# Side-chain changes in an antibody Fv against a Sinorhizobium DUF982 protein

A histidine in a short loop between helices is the landmark of this site on a DUF982 domain-containing protein from Sinorhizobium. Two glutamates precede it, and a largely hydrophobic stretch follows.

Target sequence: MSAGPWSECVVVRSGDGTLVFVSTTSEALAMLQEAWPRRKGPAYHAAVSACEEVLSGHLAPYVARIAFLDASREAGIAVAP

Starting antibody Fv: VH: QVQLVQSGAEVKKPGASVKVSCKASGYTFTDYAMHWVRQAPGQGLEWIGYIIIGYDYIYYNQKFKNRVTMTRDTSTSTAYMELSRLRSEDTAVYYCARGLPFDSGSYRAMDIWGQGTTLTVSS VL: DIQMTQSPSSLSASVGDRVTITCKASQSLIFRGTNKLNWYQQKPGKAPKLLIYAASSLQSGVPSRFSGSGSGTDFTLTISPVQAEDFATYYCQQSVSKTLTFGAGTKLELK

In silico complex, binder last:
């Protein structure tokens, strides 16, 4: 289950400089787990928790989107919004 | 220093509403969930719902969904619970309780509790 | 909703005893490898106090004589040795489902 699509995607910059459009909680969690910058602060951990809770049905998808955006800003990779 | 201070005891008639406040201090209010739990005289604990303060995300126990409203005011670090269409069986002590940090994965365990607000509903 | 059954409903003990309280869930409390089971202590006229979260993690400031164990559907709170301040009611609580539920409580009384 993808828990999405979100009403508005989050755009982040990958390590090679390309833009990645993230529109589902599954995509966000995969990126957090598999392709995240090495330094992981409080917003990163909140985003992992939020994505896991959304995919289990405990939280609404918009919570994962907000948390993922916050993590992207913490990591310095957020482009849009 | 972490503290939750609730509003005082209430006496209400059936059909009325009550709004209980819970003022938080000593921590970053928006980083946590706030739960509401009640306990009828001589009974166990019953969970009413929670609000994840920073996301303004609310989930109610279905038993109360049509009668309860949870809100928060981040400028005063205060959470509120309003229960409407009161009945005698709503007589209980009402607690607010802070969850463990949202990023801990255990935010639905409740580590800091308010002192409780006694509600009596009687004719 | 997940039903939580505590046993016994009450028990008597002396200071120095080892006490075991059980909690059984109507379905597994495992979520992503973690048991979502918490234990609380409540004394008359007071708010509950968190003792243990995630089945076995001791909350900060809680004495090591309290321990939690178990997995899936069957959980145990152990107090050893019981102290005078431990006479209280104990509640288990699950946090795997959308609606959180508590057990009915176990009252620990001085023998």
């Amino acid at each position: 289950m993808s828990a999405g699509p979100w009403s508005e995607c989050v755009v982040v910059r990958s390590g090679d400089g390309t833009l990645v459009f993230v529109s589902t909680t599954s995509e966000a969690l995969a990126m957090l787990q598999e392709a995240w910058p090495r330094r992981k602060g409080p917003a990163y951990h909140a985003a992992v928790s939020a994505c896991e809770e959304v995919l289990s049905g405990h939280l609404a998808p918009y919570v994962a989107r907000i948390a993922f955006l916050d993590a992207s800003r913490e990591a310095g990779i957020a482009v849009a919004p | 220093q972490v503290q939750l201070v609730q509003s005082g005891a209430e006496v209400k008639k059936p059909g009325a509403s009550v709004k209980v406040s819970c003022k938080a201090s000593g921590y970053t209010f928006t980083d946590y969930a706030m739960h509401w739990v009640r306990q009828a005289p001589g009974q166990g604990l019953e969970w009413i719902g929670y609000i994840i303060i920073g996301y303004d995300y609310i989930y109610y126990n279905q038993k109360f969904k049509n009668r309860v409203t949870m809100t928060r005011d981040t400028s005063t670090s205060t959470a509120y619970m309003e229960l409407s269409r009161l009945r005698s069986e709503d007589t209980a002590v009402y607690y607010c309780a802070r969850g463990l940090p949202f990023d801990s994965g255990s935010y639905r365990a409740m580590d800091i509790w308010g002192q409780g607000t006694t509600l009596t509903v009687s004719s | 909703d997940i039903q939580m059954t505590q046993s016994p409903s009450s028990l008597s003990a002396s200071v120095g005893d080892r006490v075991t309280i059980t909690c059984k869930a109507s379905q597994s409390l495992i979520f992503r490898g973690t048991n979502k089971l918490n234990w609380y202590q409540q004394k008359p006229g007071k708010a509950p106090k968190l003792l243990i979260y995630a089945a076995s993690s001791l909350q900060s400031g809680v004495p090591s004589r309290f321990s939690g164990s178990g997995s899936g559907t069957d959980f145990t709170l152990t107090i050893s040795p019981v102290q005078a301040e431990d006479f209280a009611t104990y509640y288990c609580q699950q946090s795997v489902s959308k609606t959180l539920t508590f057990g009915a409580g176990t009252k620990l009384e001085l023998k």

Numbering runs sequentially along each chain, and antibody residues are marked heavy-chain or light-chain. All structures and binding outcomes here are computed, and none has been checked by experiment.

1. Does pairing heavy-chain Tyr107→Ile with Arg108→Leu improve binding? In CDR-H3, the tyrosine hydrogen-bonds to target Glu53, while the arginine forms a salt bridge with Glu53 and a hydrogen bond with target His58. No, predicted binding is far worse than at the start. The variant cannot be placed reliably on the target, plausibly because two hydrocarbon side chains leave the glutamate without its polar partners.

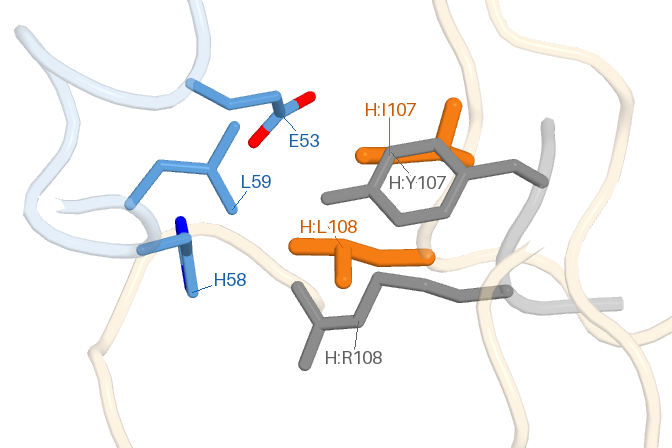
Heavy-chain Tyr107→Ile and Arg108→Leu, with old side chains in gray, new ones in orange, and target Glu53, His58 and Leu59 in blue. In every panel, a dashed line is a polar contact in that particular model; some don't hold up in repeat predictions, and the text doesn't count them.

2. Is binding diminished by heavy-chain Tyr55→Ile with light-chain Ser95→Leu? The CDR-H2 tyrosine rests on target Val63, Ile66 and Ala67, while the CDR-L3 serine has no lasting contact. Yes, it is predicted to be greatly diminished, and no dependable bound arrangement emerges. Isoleucine may cover the hydrophobic patch less well than a ring, although either change could be responsible.

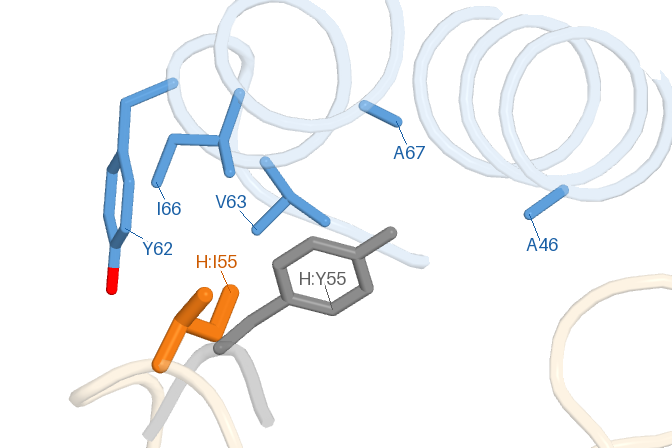
Heavy-chain Tyr55→Ile beside target Tyr62, Val63, Ile66 and Ala67.

3. How does light-chain Phe31→Leu change binding? This CDR-L1 phenylalanine lies against target Ser56. The change boosts predicted binding and is carried forward. Leucine keeps the contact, while heavy-chain Phe102 gains a backbone hydrogen bond to target Ser49 and heavy-chain Arg108 loses its bond to target His58. The smaller side chain may let the loops settle more comfortably.

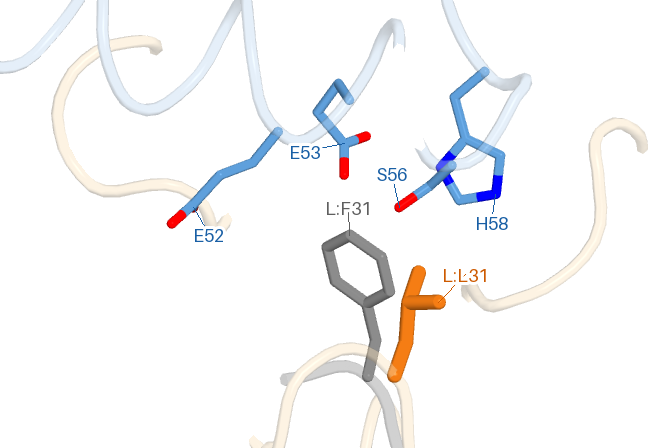
Light-chain Phe31→Leu with target Glu52, Glu53, Ser56 and His58.

4. Is the variant with heavy-chain Phe102→Met and light-chain Ser97→Leu better, worse or equivalent? The CDR-H3 phenylalanine sits on target Ala46, Ala50 and Leu59 and bonds to Ser49, while the CDR-L3 serine grazes target His58. It is modelled as a worse binder than the best design so far. Methionine keeps only Ala46, leucine still just grazes His58, and light-chain Arg32 loses its salt bridge to target Glu52. Lost ring packing is a likely cause, though the changes are not separated.

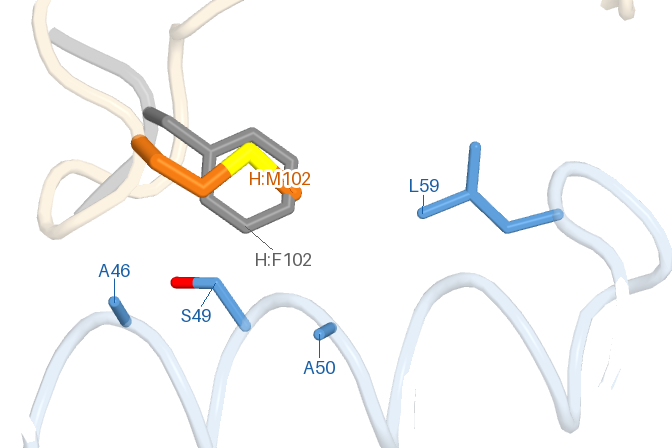
Heavy-chain Phe102→Met among target Ala46, Ser49, Ala50 and Leu59.

5. Does combining light-chain Arg32→Phe and Thr99→Val improve binding? The CDR-L1 arginine forms a salt bridge with target Glu52, and the CDR-L3 threonine has no steady partner on the target. No, computed binding is far worse, with no trustworthy complex to inspect. Phenylalanine cannot supply the charge pair, and valine might also disturb its own loop.

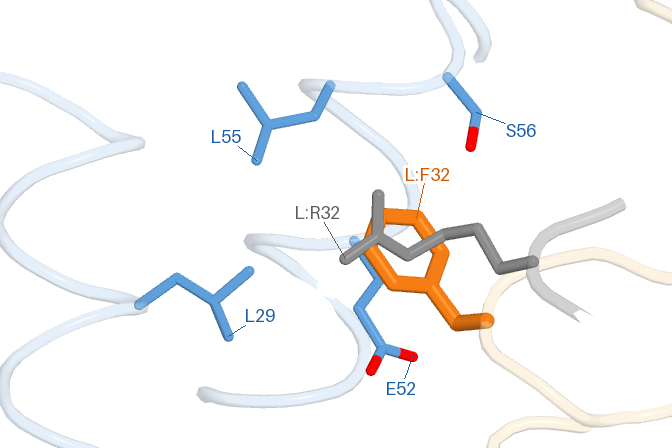
Light-chain Arg32→Phe near target Leu29, Glu52, Leu55 and Ser56.

6. Is binding diminished by heavy-chain Tyr57→Met with Phe102→Tyr? The CDR-H2 tyrosine hydrogen-bonds to the backbone of target His58 and contacts Leu59, Ala60, Tyr62 and Val63. The phenylalanine covers target Ala46, Ala50 and Leu59. Yes, predicted binding falls sharply, and the antibody's placement becomes uncertain. Methionine lacks the tyrosine's ring and hydroxyl, while a new hydroxyl at heavy-chain 102 may suit its nonpolar surroundings poorly. Either could matter.

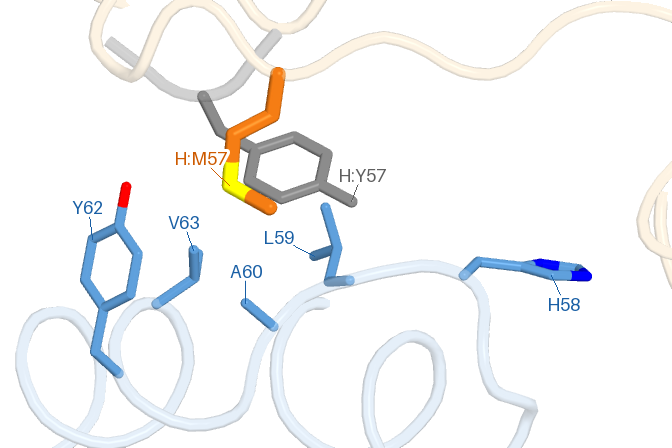
Heavy-chain Tyr57→Met against target His58, Leu59, Ala60, Tyr62 and Val63.

7. What do heavy-chain Asp103→Gln and light-chain Lys98→Tyr do to binding? The CDR-H3 aspartate leans on target His45 and Ala46, and the CDR-L3 lysine skims target Gly57. Together they erode predicted binding. Glutamine adds contact with target Pro42 and a backbone hydrogen bond to Ser49, and tyrosine lies on target Gly57 and His58. Heavy-chain Tyr55 shifts, leaving target Ala67 but bonding to Tyr62. These contacts, mostly gains, do not explain the decline.

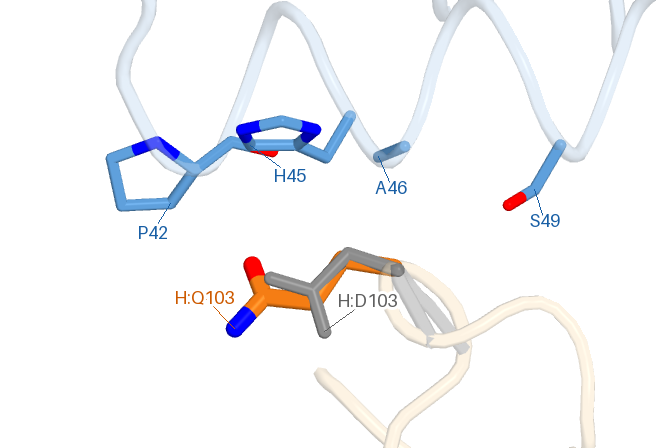
Heavy-chain Asp103→Gln beside target Pro42, His45, Ala46 and Ser49.

8. Does heavy-chain Arg108→His give a better, worse or equivalent binder? In the best design so far, the arginine rests against target His58. The prediction is a worse binder. Histidine only brushes target Glu53, and heavy-chain Phe102 loses its bond to target Ser49. Arginine's reach and positive charge probably suit this spot beside a glutamate better.

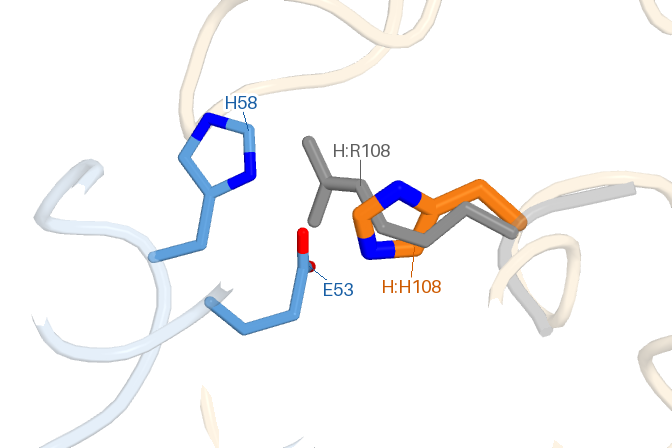
Heavy-chain Arg108→His with target Glu53 and His58.

9. Does heavy-chain Asp56→Asn improve binding? This CDR-H2 aspartate makes only glancing contact with target Tyr62. No, the predicted effect is roughly neutral, so aspartate stays. Asparagine makes a backbone hydrogen bond to Tyr62, but aspartate does so in other variants, suggesting that the charge matters little here.

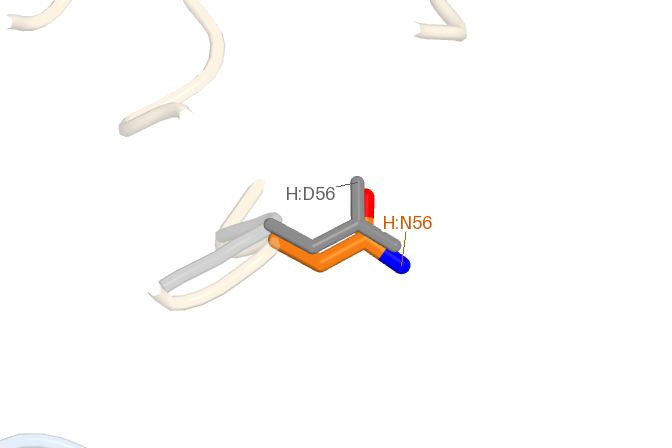
Heavy-chain Asp56→Asn, with no target residue near enough to be drawn.

10. Is binding diminished by heavy-chain Tyr107→Ile alone? The tyrosine both lies against target Glu53 and hydrogen-bonds to it. Yes, modelled binding is diminished. Isoleucine finds no stable contact, and light-chain Arg32 loses its salt bridge to target Glu52. Engaging Glu53 from here seems to take a long side chain with a hydrogen-bond donor.

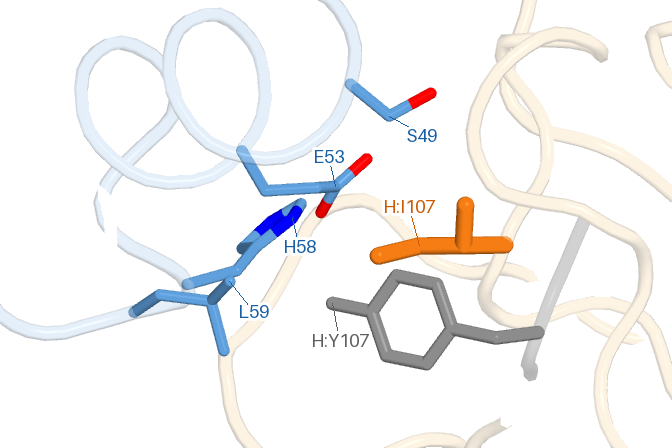
Heavy-chain Tyr107→Ile near target Ser49, Glu53, His58 and Leu59.

11. How does light-chain Arg32→Phe change binding on its own? The arginine lies along target Glu52 and pairs with its charge. The change erodes predicted binding. Phenylalanine touches target Glu52 and Leu55, but the salt bridge is gone and light-chain Leu31 leaves target Ser56. Hydrophobic contact appears a poor substitute for arginine's polar tip. The larger drop in step 5 suggests that light-chain Thr99→Val adds a cost there.

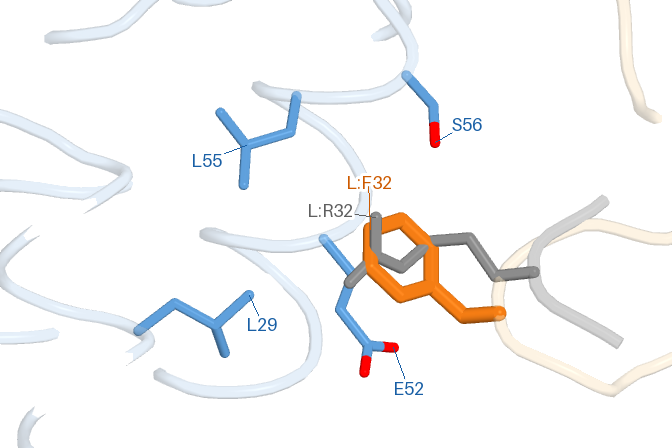
Light-chain Arg32→Phe with target Leu29, Glu52, Leu55 and Ser56.

12. Is light-chain Arg32→Asn better, worse or equivalent? It replaces the same partner of target Glu52 with a short, neutral amide. The variant is computed to be a worse binder. Asparagine hydrogen-bonds to target Ser56 but gives up Glu52. Taken with step 11, this suggests that neither bulk nor polarity alone replaces arginine's length and charge.

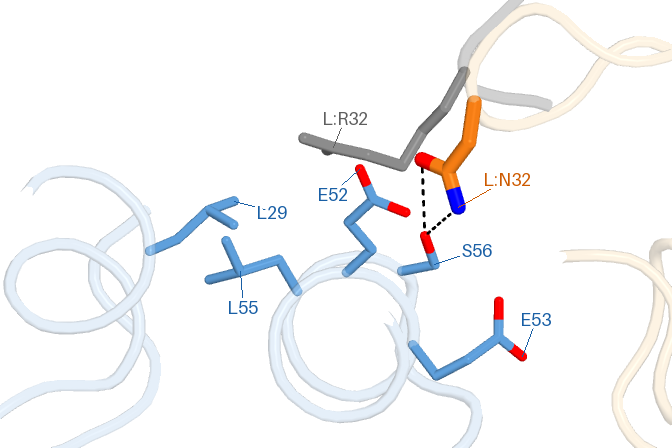
Light-chain Arg32→Asn beside target Glu52, Glu53, Leu55 and Ser56.

13. Does heavy-chain Asp103→Ser with light-chain Leu31→Gln improve binding? The aspartate contacts target His45 and Ala46, and the leucine contacts target Ser56. Yes, predicted binding improves, and both changes are carried forward. Serine keeps the aspartate's contacts and glutamine hydrogen-bonds to target His58, although light-chain Arg32 loses its salt bridge to target Glu52. The new bond may help, as may removing a negative charge near an acidic helix, but their shares are unknown.

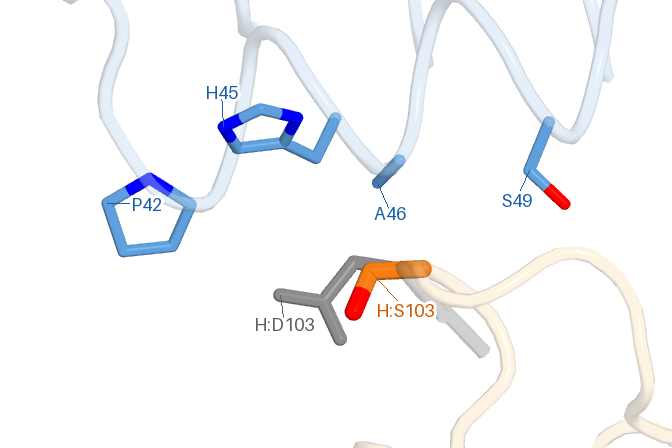
Heavy-chain Asp103→Ser with target Pro42, His45, Ala46 and Ser49.

14. Is binding diminished in the light-chain Lys98→Thr variant? The lysine only just reaches target Gly57. Yes, binding is predicted to diminish. Threonine lightly brushes target Gly57 and His58, and light-chain Gln31 loses its bond to that histidine. The lysine may therefore act indirectly, by supporting neighbouring contacts or supplying positive charge.

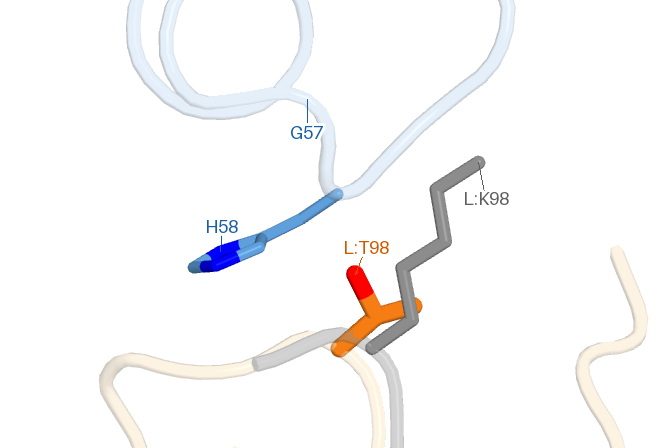
Light-chain Lys98→Thr near target Gly57 and His58.

15. What happens to binding with heavy-chain Tyr57→Met and Tyr107→Arg? The first tyrosine spans the target's surface from His58 to Val63, and the second bonds to target Glu53. Predicted binding erodes severely, leaving no reliable model of the complex. Arginine could in principle pair with the glutamate. Step 6 shares the methionine and the steep fall, which casts suspicion on that change without isolating it.

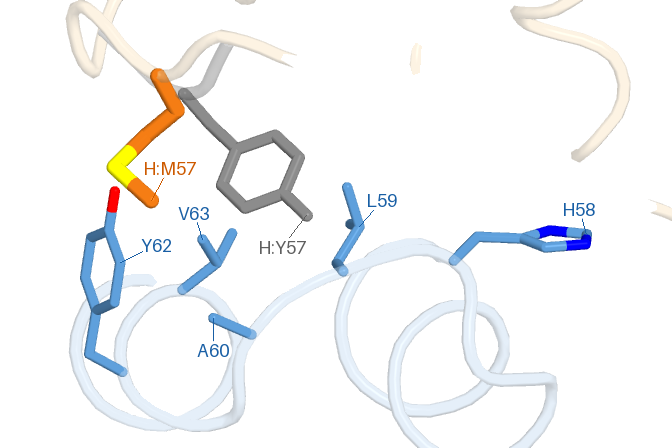
Heavy-chain Tyr57→Met, with the variant laid onto the earlier design's pose, beside target His58, Leu59, Ala60, Tyr62 and Val63.

16. Do light-chain Gln31→Leu and Val96→Met make a better, worse or equivalent binder? The glutamine hydrogen-bonds to target His58, and the CDR-L3 valine makes a backbone hydrogen bond to the same residue. The prediction is a better binder, and both changes are kept. Leucine returns to target Ser56, and methionine preserves the backbone bond. Light-chain Arg32 regains its salt bridge to target Glu52, and heavy-chain Tyr55 and Asp56 gain backbone hydrogen bonds to target Tyr62. The whole interface may seat better, though neither change can take sole credit.

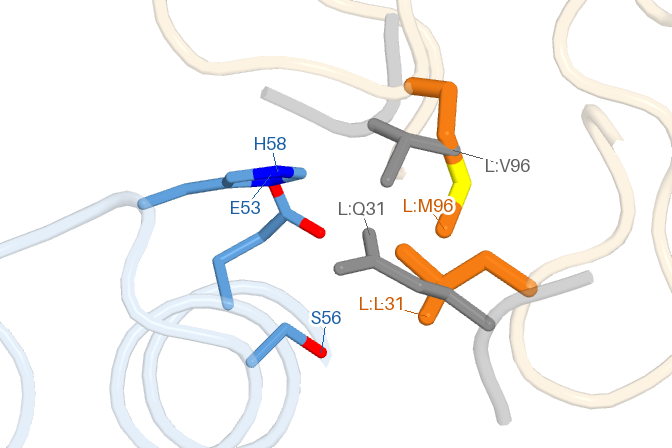
Light-chain Gln31→Leu and Val96→Met with target Glu53, Ser56 and His58.

The design from step 16 is the best overall, with a confidently modelled interface and far better predicted binding than the start. Its net changes are heavy-chain Asp103→Ser and light-chain Phe31→Leu and Val96→Met.

Final antibody Fv: VH: QVQLVQSGAEVKKPGASVKVSCKASGYTFTDYAMHWVRQAPGQGLEWIGYIIIGYDYIYYNQKFKNRVTMTRDTSTSTAYMELSRLRSEDTAVYYCARGLPFSSGSYRAMDIWGQGTTLTVSS VL: DIQMTQSPSSLSASVGDRVTITCKASQSLILRGTNKLNWYQQKPGKAPKLLIYAASSLQSGVPSRFSGSGSGTDFTLTISPVQAEDFATYYCQQSMSKTLTFGAGTKLELK

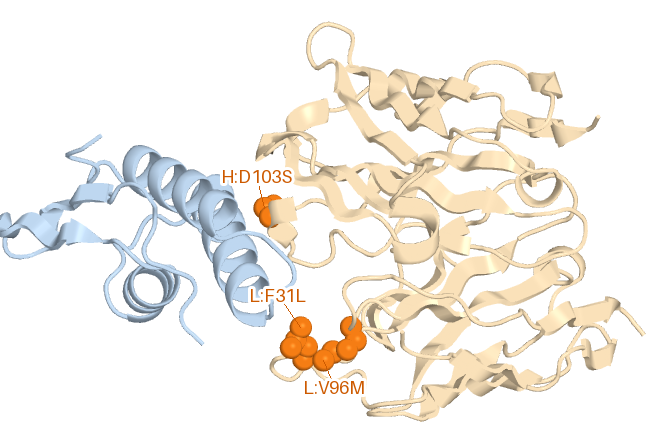
The whole final complex, with the target pale blue, the antibody pale orange, and side chains that differ from the start as orange spheres.

On the target's hydrophobic surface, the predictions favor aromatic rings: heavy-chain Tyr55 over target Val63, Ile66 and Ala67, heavy-chain Tyr57 along the target's His58 loop, and heavy-chain Phe102 on target Ala46, Ala50 and Leu59. The evidence for all three comes from paired changes.

Around target Glu52, Glu53 and His58, they favor long hydrogen-bond donors and positive charge. Single changes support keeping light-chain Arg32 and heavy-chain Tyr107 and Arg108, as well as light-chain Lys98 despite its scant contact. Leucine is preferred to phenylalanine at light-chain 31. A small, neutral serine at heavy-chain 103 and methionine at light-chain 96 belong to the favored combination, while heavy-chain 56 accepts aspartate or asparagine.

The predictions argue against trading the tyrosines for aliphatic side chains, shortening or neutralizing the basic residues, and assuming that more contacts mean tighter binding.